# Designing a minibinder against *Hydra vulgaris* programmed cell death protein 5-like

Target sequence: MADDPELEAIRAQRLAQMQSQVPNGDQQQQEAMKRELEMKNAMLTQLLDQGARARLNSIALVKPEKAKMVENMIIQMARTGQISGKLNEQSLVNILERINQQMTKESKVVINRRRYSIDSDND

Starting binder: SRSAEIMRRFFRRLLERVSLDDLDSVIRAVEILKEGVEQVSEDEEEVVEYAGMFRAFILAAASRAGVDVEKVKEFLRNGDLEGLYRYLESLQ

Backbone model:
């Protein structure tokens, strides 16, 4: 086993810090984070149909920052009454396009091929 | 297509490195697939296809290794790969 004293010291220090920071506050914070995540997932499950949920899950696995932006936008739309049912996969694609355009506005590049895939007659 | 080539390449790497029937293999599969995430472009079709492969492969591996598939599904649903990795390590 390779013994790197500097690396061992760093690991021991980090472990000690984690253990000393675990007391009452860390347990309570972990429970709050878990509860918030469960509530967010429950809301998204009510707001998205299965196809939209699956697409969002795929984005979350690969591009988590973009997924969080989409999730927050959907939740905000629900809070302001802009959603009157479950969003389908097409609605999610539209939200993603809106976010992609916001990311591109800094470089002033306009992509006007959105209608290219509007023909939903997929093979 | 580009996505199909990426998936074929990662499948070949996984089959050469992991057996898919024990816990170590599941952990190695997660590591390999997580590395592959960095090579996936912003193209949504590539993202969706890679994610589908990731989920299917990890869930199959977890099932074969006797890992709690429902817990693995929860981590994948949340996009929480670090949590999944820590959970799998805790089972060793």
């Amino acid at each position: 086993m390779a013994d790197d004293p500097e690396l061992e010291a760093i690991r021991a220090q980090r472990l000690a810090q984690m253990q000393s920071q675990v007391p009452n506050g860390d347990q309570q914070q972990q429970e709050a984070m878990k509860r918030e995540l469960e509530m967010k997932n429950a809301m998204l499950t009510q707001l998205l149909d299965q196809g939209a949920r699956a697409r969002l899950n795929s984005i979350a696995l690969v591009k988590p920052e973009k997924a969080k932006m989409v999730e927050n936008m959907i939740i905000q739309m629900a809070r302001t009454g802009q959603i009157s049912g479950k969003l389908n996969e097409q609605s999610l694609v539209n939200i993603l396009e809106r976010i992609n355009q916001q990311m591109t506005k800094e470089s002033k590049v306009v992509i006007n091929r959105r209608r290219y895939s509007i023909d939903s007659d997929n093979d | 297509s580009r996505s199909a080539e990426i998936m074929r390449r990662f499948f070949r790497r996984l089959l050469e490195r992991v057996s898919l029937d024990d816990l170590d293999s599941v952990i190695r599969a997660v590591e390999i697939l997580k590395e592959g995430v960095e090579q996936v472009s912003e193209d949504e079709e590539e993202v969706v296809e890679y994610a589908g492969m990731f989920r299917a492969f990890i869930l199959a591996a977890a099932s074969r290794a006797g890992v709690d598939v429902e817990k693995v599904k929860e981590f994948l649903r949340n996009g929480d790969l670090e949590g999944l990795y820590r959970y799998l390590e805790s089972l060793q």

Every structure and binding change described here is a computational prediction, not an experimental observation.

## Mutant 1

Is the binder swap p.Leu81Glu predicted to improve on the starting design?

Result: No; binding is neither better nor worse. Binder Leu81, in helix 5, rests against target Leu61, whereas glutamate only grazes it. This hydrophobic contact seems dispensable here. The starting sequence remains the working design.

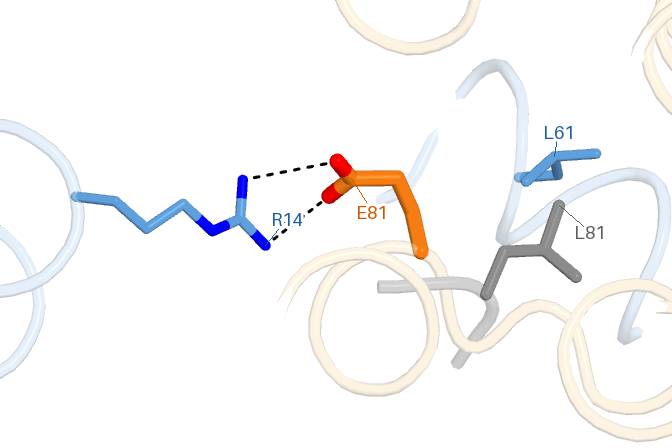
Close-up of p.Leu81Glu with target Arg14 and Leu61, showing the old side chain in gray, the new one in orange and target residues in blue. The close-ups each come from a single predicted structure, whose polar contacts are dashed; some don't hold up in repeat predictions, and the text doesn't count them.

## Mutant 2

Tighter or looser predicted binding after p.Glu42Trp + p.Arg55Asn + p.Leu81Tyr?

Result: Much looser. In the working design, the binder's loop residue Glu42 forms salt bridges with target Lys63 and Lys66, and binder Arg55, in helix 3, hydrogen-bonds to target Ser58. Tryptophan cannot form salt bridges, and asparagine has less reach than arginine. The mutant cannot be placed reliably, so no single swap can be blamed.

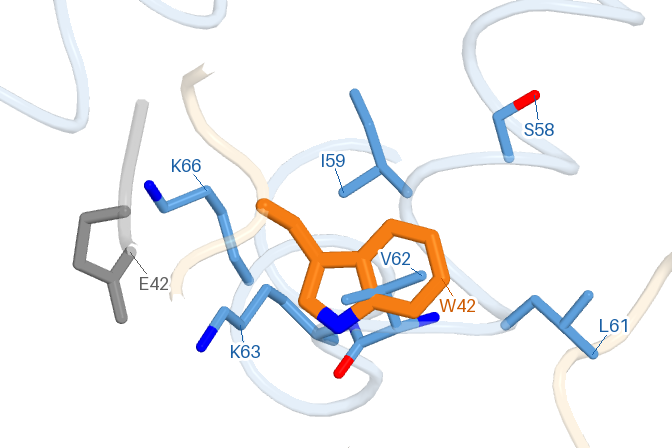
p.Glu42Trp, laid onto the earlier pose, with target Ser58, Leu61, Val62, Lys63 and Lys66.

## Mutant 3

Does p.Asp43Leu gain or lose predicted affinity relative to the working design?

Result: It gains affinity. The binder's loop residue Asp43 has no stable partner, but leucine nestles against target Ile59, Val62, Lys63 and Leu96. Covering this largely hydrophobic patch probably explains the gain.

The pose also shifts. Binder Glu42 loses both salt bridges, binder Glu45 forms one with target Arg55, and the binder's own Arg55 settles against target Asn57 and Leu61. This becomes the working design.

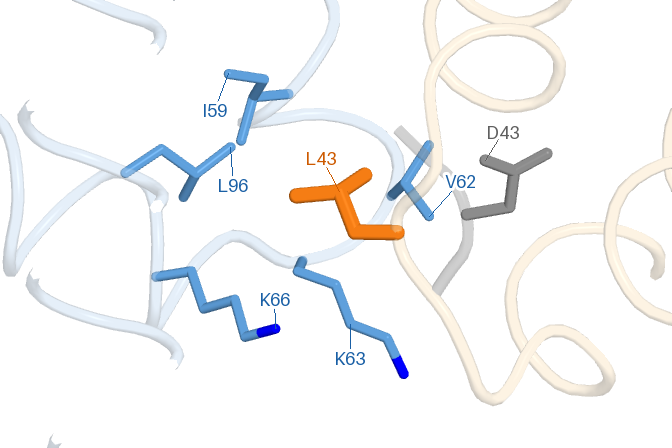
p.Asp43Leu with target Ile59, Val62, Lys63, Lys66 and Leu96.

## Mutant 4

Does p.Glu45Ala + p.Ala51Val represent an improvement in modelled binding?

Result: No, a large regression. Both positions lie in binder helix 3. Ala45 gives up the salt bridge to target Arg55. Val51 keeps alanine's contact with target Ser58 and adds Leu61 and Val62, while binder Leu81 also meets target Leu61. The lost charge pair may outweigh this extra packing, or valine may crowd the interface.

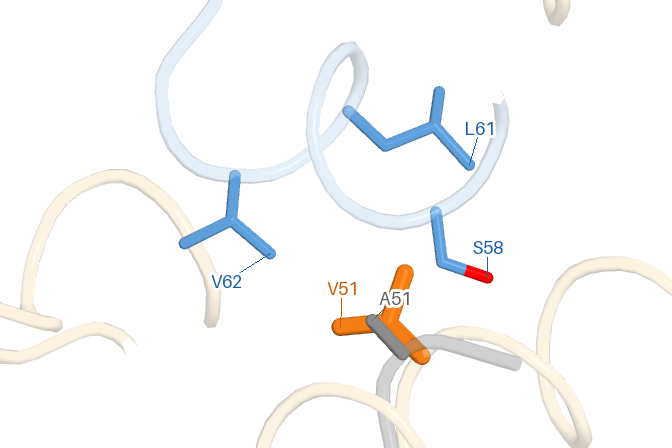
p.Ala51Val with target Ser58, Leu61 and Val62.

## Mutant 5

Is binding expected to tighten or loosen with p.Leu33Tyr + p.Leu43Lys + p.Glu45Asp?

Result: It loosens sharply. No dependable pose emerges. Lys43 would bring a positive charge to the hydrophobic patch beside target Lys63, a plausible cause. However, Tyr33 also adds bulk where binder helix 2 skims target Leu61, and Asp45 shortens the acid facing target Arg55.

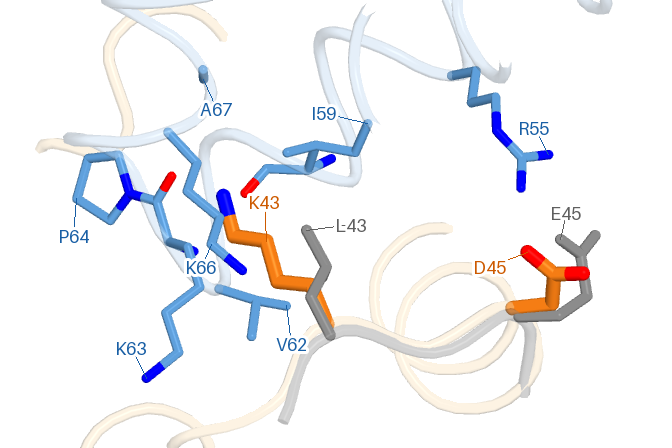
p.Leu43Lys and p.Glu45Asp, laid onto the earlier pose, with target Arg55, Ile59, Val62, Lys63 and Lys66.

## Mutant 6

Would you expect p.Glu45Phe + p.Arg55Asp to lose or gain affinity?

Result: It loses a great deal of predicted affinity. Phenylalanine cannot replace binder Glu45's salt bridge to target Arg55. Aspartate lacks the long chain that binder Arg55 lays against target Asn57 and Leu61. Either loss could matter, but the mutant's placement is too uncertain to tell.

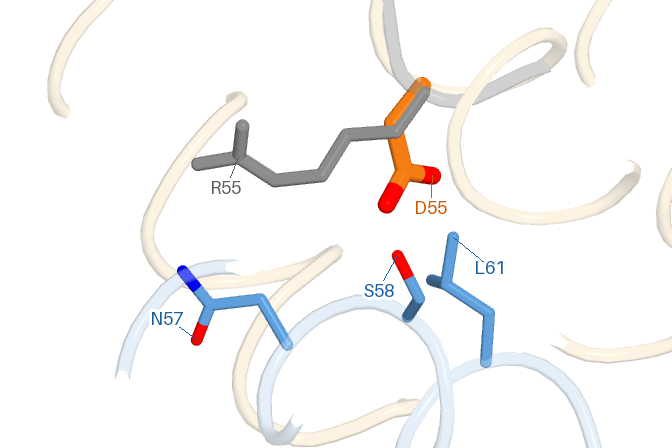
p.Arg55Asp, laid onto the earlier pose, with target Asn57, Ser58 and Leu61.

## Mutant 7

Is p.Leu33Ile + p.Val48Leu a computed improvement on the working design?

Result: Yes, an improvement. Binder residue 33 only brushes target Leu61 either way. In helix 3, Leu48 retains valine's contacts with target Arg55 and Ile59 and also reaches Ser58. Around target Leu61, binder Phe54 and Leu81 move into contact as binder Arg55 and Leu76 withdraw.

A fuller fit at position 48 is a plausible explanation, though neither swap is tested alone. Both enter the working design.

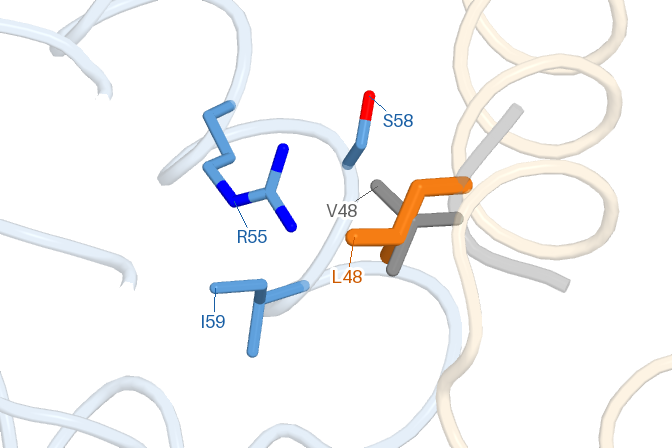
p.Val48Leu with target Arg55, Ser58 and Ile59.

## Mutant 8

Tighter or looser in the model after p.Glu42Asp + p.Glu45Pro + p.Arg55Ala?

Result: Far looser. Binder residue 42 has no lasting contact before or after. Pro45 removes the salt bridge to target Arg55, and Ala55 gives up target Asn57, merely grazing Leu61. Binder Phe54 also leaves target Leu61. These losses together probably outweigh a new contact between binder Leu43 and target Lys66.

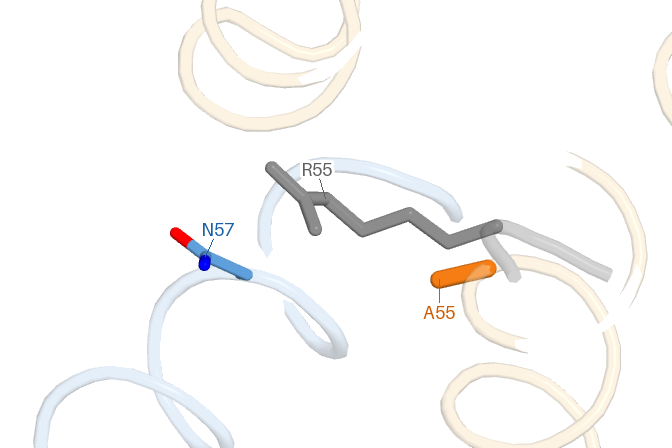
p.Arg55Ala with target Asn57.

## Mutant 9

Does predicted affinity rise or fall with p.Val40Phe + p.Glu45Tyr + p.Gly52Tyr?

Result: It falls steeply. In the working design, binder Val40 sits against target Val62 and makes a backbone hydrogen bond to target Lys63, while binder Gly52 lies just off target Ser58. Aromatic rings may overfill these spaces, and Tyr45 removes the charge facing target Arg55. With no trustworthy pose, these remain guesses.

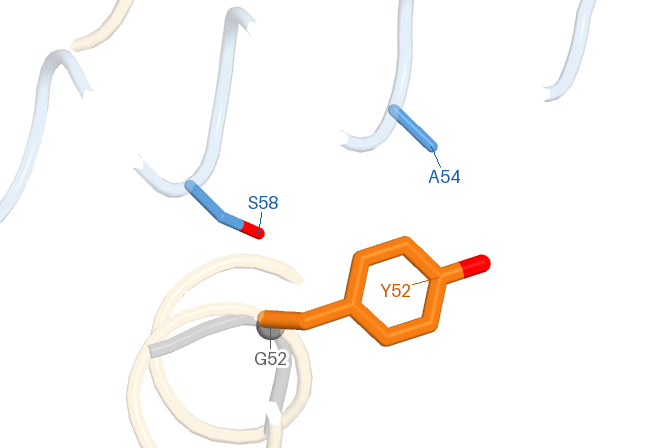
p.Gly52Tyr, laid onto the earlier pose, with target Ala54 and Ser58.

## Mutant 10

Does p.Arg28Lys improve predicted binding?

Result: No; it is about the same. The swap preserves a positive charge in binder helix 2, and neither side chain steadily touches the target. The working design keeps Arg28.

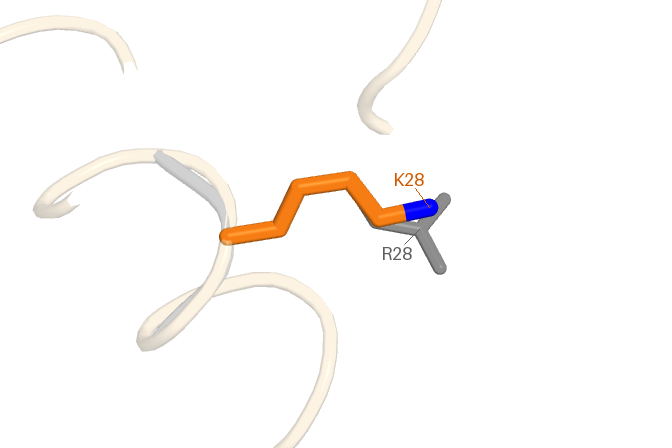
p.Arg28Lys, with the old binder laid onto the new pose and no target residue close enough to draw.

## Mutant 11

Is modelled binding tighter or looser after p.Gly36Ala + p.Asn78Gln?

Result: Neither, really. Binder residue 36, in helix 2, stays out of steady contact. In helix 4, Asn78 skims target Pro64 and Lys68, whereas the longer glutamine leans on target Leu37. Meanwhile binder Phe54 loses target Leu61, so the changes may cancel. The pair is not kept.

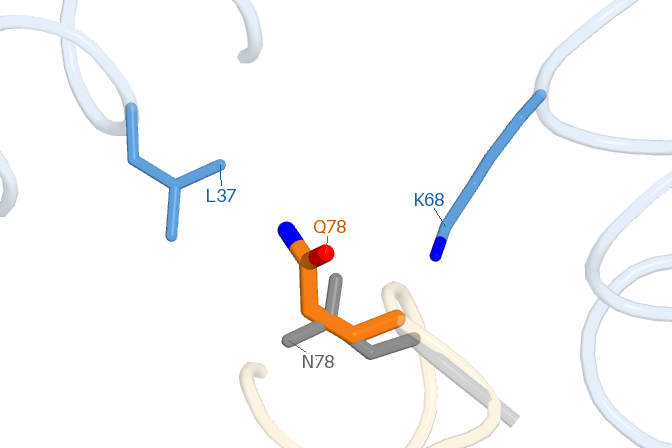
p.Asn78Gln with target Leu37 and Lys68.

## Mutant 12

Is p.Val37Pro + p.Arg55Gly + p.Leu76Met predicted to lose or gain affinity?

Result: It loses heavily. In the working design, binder Val37 rests on target Val62, binder Arg55 meets target Asn57, and binder Leu76 lightly touches target Ala60 and Leu61. Proline and glycine could weaken helices 2 and 3 as well as their contacts. Methionine is a milder change, but no reliable pose is available to separate the effects.

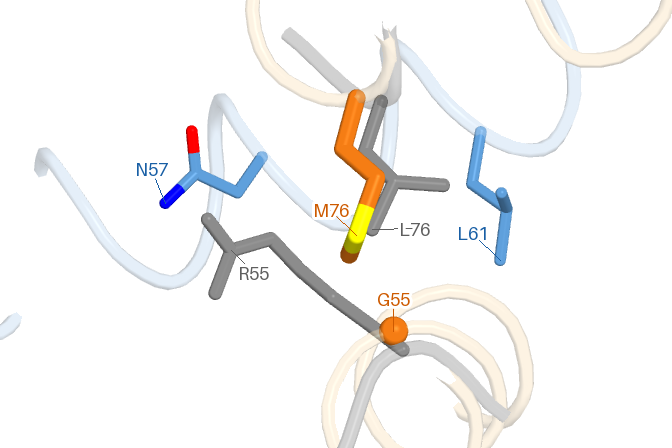
p.Leu76Met and p.Arg55Gly, laid onto the earlier pose, with target Asn57 and Leu61.

## Mutant 13

Does p.Gly79Val represent a predicted improvement?

Result: No, a large regression. Binder Gly79, in the loop between helices 4 and 5, just brushes target Ala60 and Pro64, and valine makes no stable contact. So small a contact change hardly explains the drop. The loop may need a backbone shape that glycine adopts easily and branched valine resists.

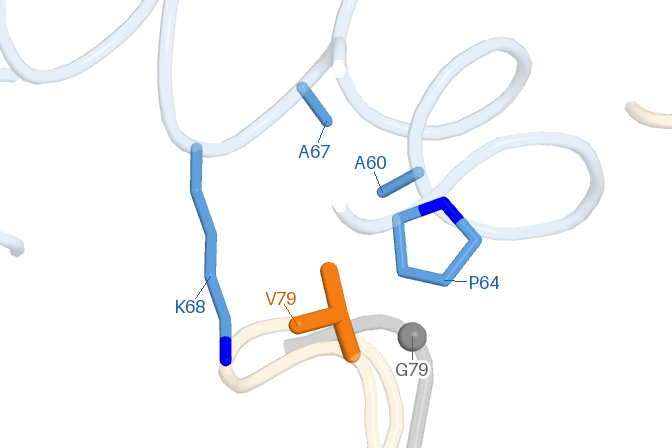
p.Gly79Val, with the old binder laid onto the new pose, beside target Ala60, Pro64, Ala67 and Lys68.

## Mutant 14

Tighter or looser computed binding after p.Phe75Tyr?

Result: Essentially unchanged. Neither ring at this position in binder helix 4 engages the target steadily, so the added hydroxyl seems to offer nothing. Phe75 stays.

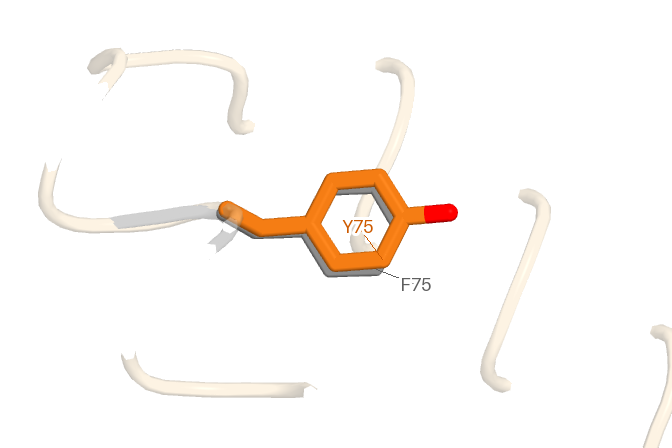
p.Phe75Tyr, with no target residue close enough to draw.

## Mutant 15

Could you say whether p.Leu20Pro + p.Ser41Asp + p.Asn78Gln loses or gains predicted affinity?

Result: It gains affinity. Binder loop residue 20 has no regular target partner, and loop residue 41 only skims target Lys63 before and after. Gln78 adds a faint touch of target Leu37 to those of Pro64 and Lys68.

These contacts do not explain the gain, and Gln78 brings no net benefit in mutant 11. Proline might stiffen its loop, or aspartate might feel the lysine's charge. All three swaps join the working design.

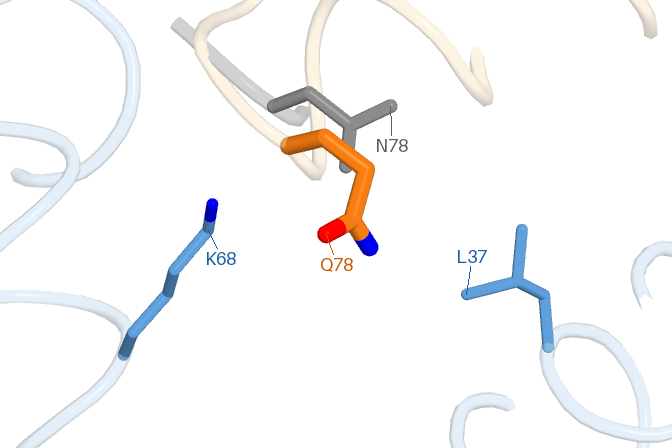
p.Asn78Gln with target Leu37 and Lys68.

## Mutant 16

Is p.Phe10Tyr + p.Glu45Asp expected to improve binding?

Result: No; binding is neither better nor worse. Binder residue 10, in helix 1, remains without a steady partner. Asp45 preserves the salt bridge to target Arg55 and no longer lies near the like-charged target Glu89. Either acid appears to serve, making Asp45 a less likely culprit in mutant 5. The working design stands.

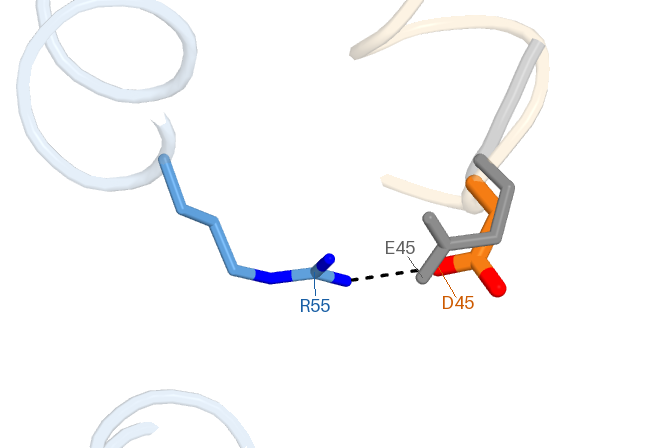
p.Glu45Asp with target Arg55.

## The best design

Mutant 15 is the best overall, with far better predicted binding than the start and a confidently modelled interface. It carries p.Leu20Pro + p.Leu33Ile + p.Ser41Asp + p.Asp43Leu + p.Val48Leu + p.Asn78Gln.

Final binder: SRSAEIMRRFFRRLLERVSPDDLDSVIRAVEIIKEGVEQVDELEEEVLEYAGMFRAFILAAASRAGVDVEKVKEFLRQGDLEGLYRYLESLQ

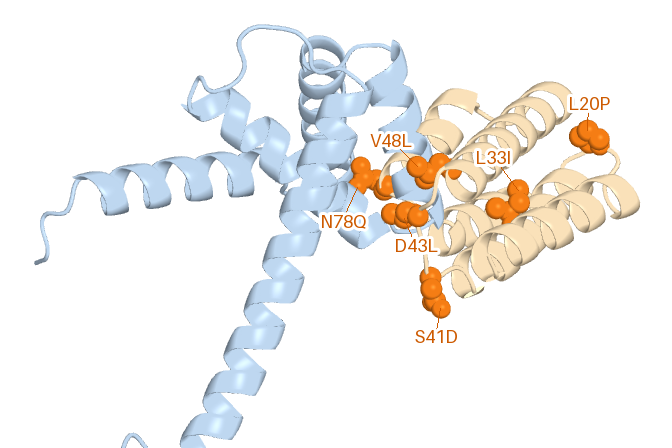
The whole final complex, with the target pale blue, the binder pale orange and side chains that differ from the start as orange spheres.

## What this target wants

The predictions favor aliphatic side chains along the target's helical stretch from Arg55 to Val62. The clearest case is binder Leu43, which ends up against target Val62, Lys63 and Leu96. Binder Val37, Val40 and Val47 surround target Val62, with Val40 also hydrogen-bonding through its backbone to target Lys63. Binder Leu48 spans target Arg55, Ser58 and Ile59, and the small Ala51 meets target Ser58. Binder Phe54 and Leu81 cover target Leu61, although Leu81 is replaceable in the starting design.

Among polar residues, the predictions favor an acid at binder position 45, facing target Arg55, and arginine at binder position 55, beside target Asn57. Every mutant that abandons either fares far worse, though always alongside other swaps. Binder Glu74 adds packing with target Leu37 and a hydrogen bond to target Asn41, but is never varied.

The predictions argue against valine in place of binder Gly79. Less certainly, because these swaps come only in combinations, they disfavor lysine at binder position 43, proline at 37, and extra bulk at 40, 51 or 52.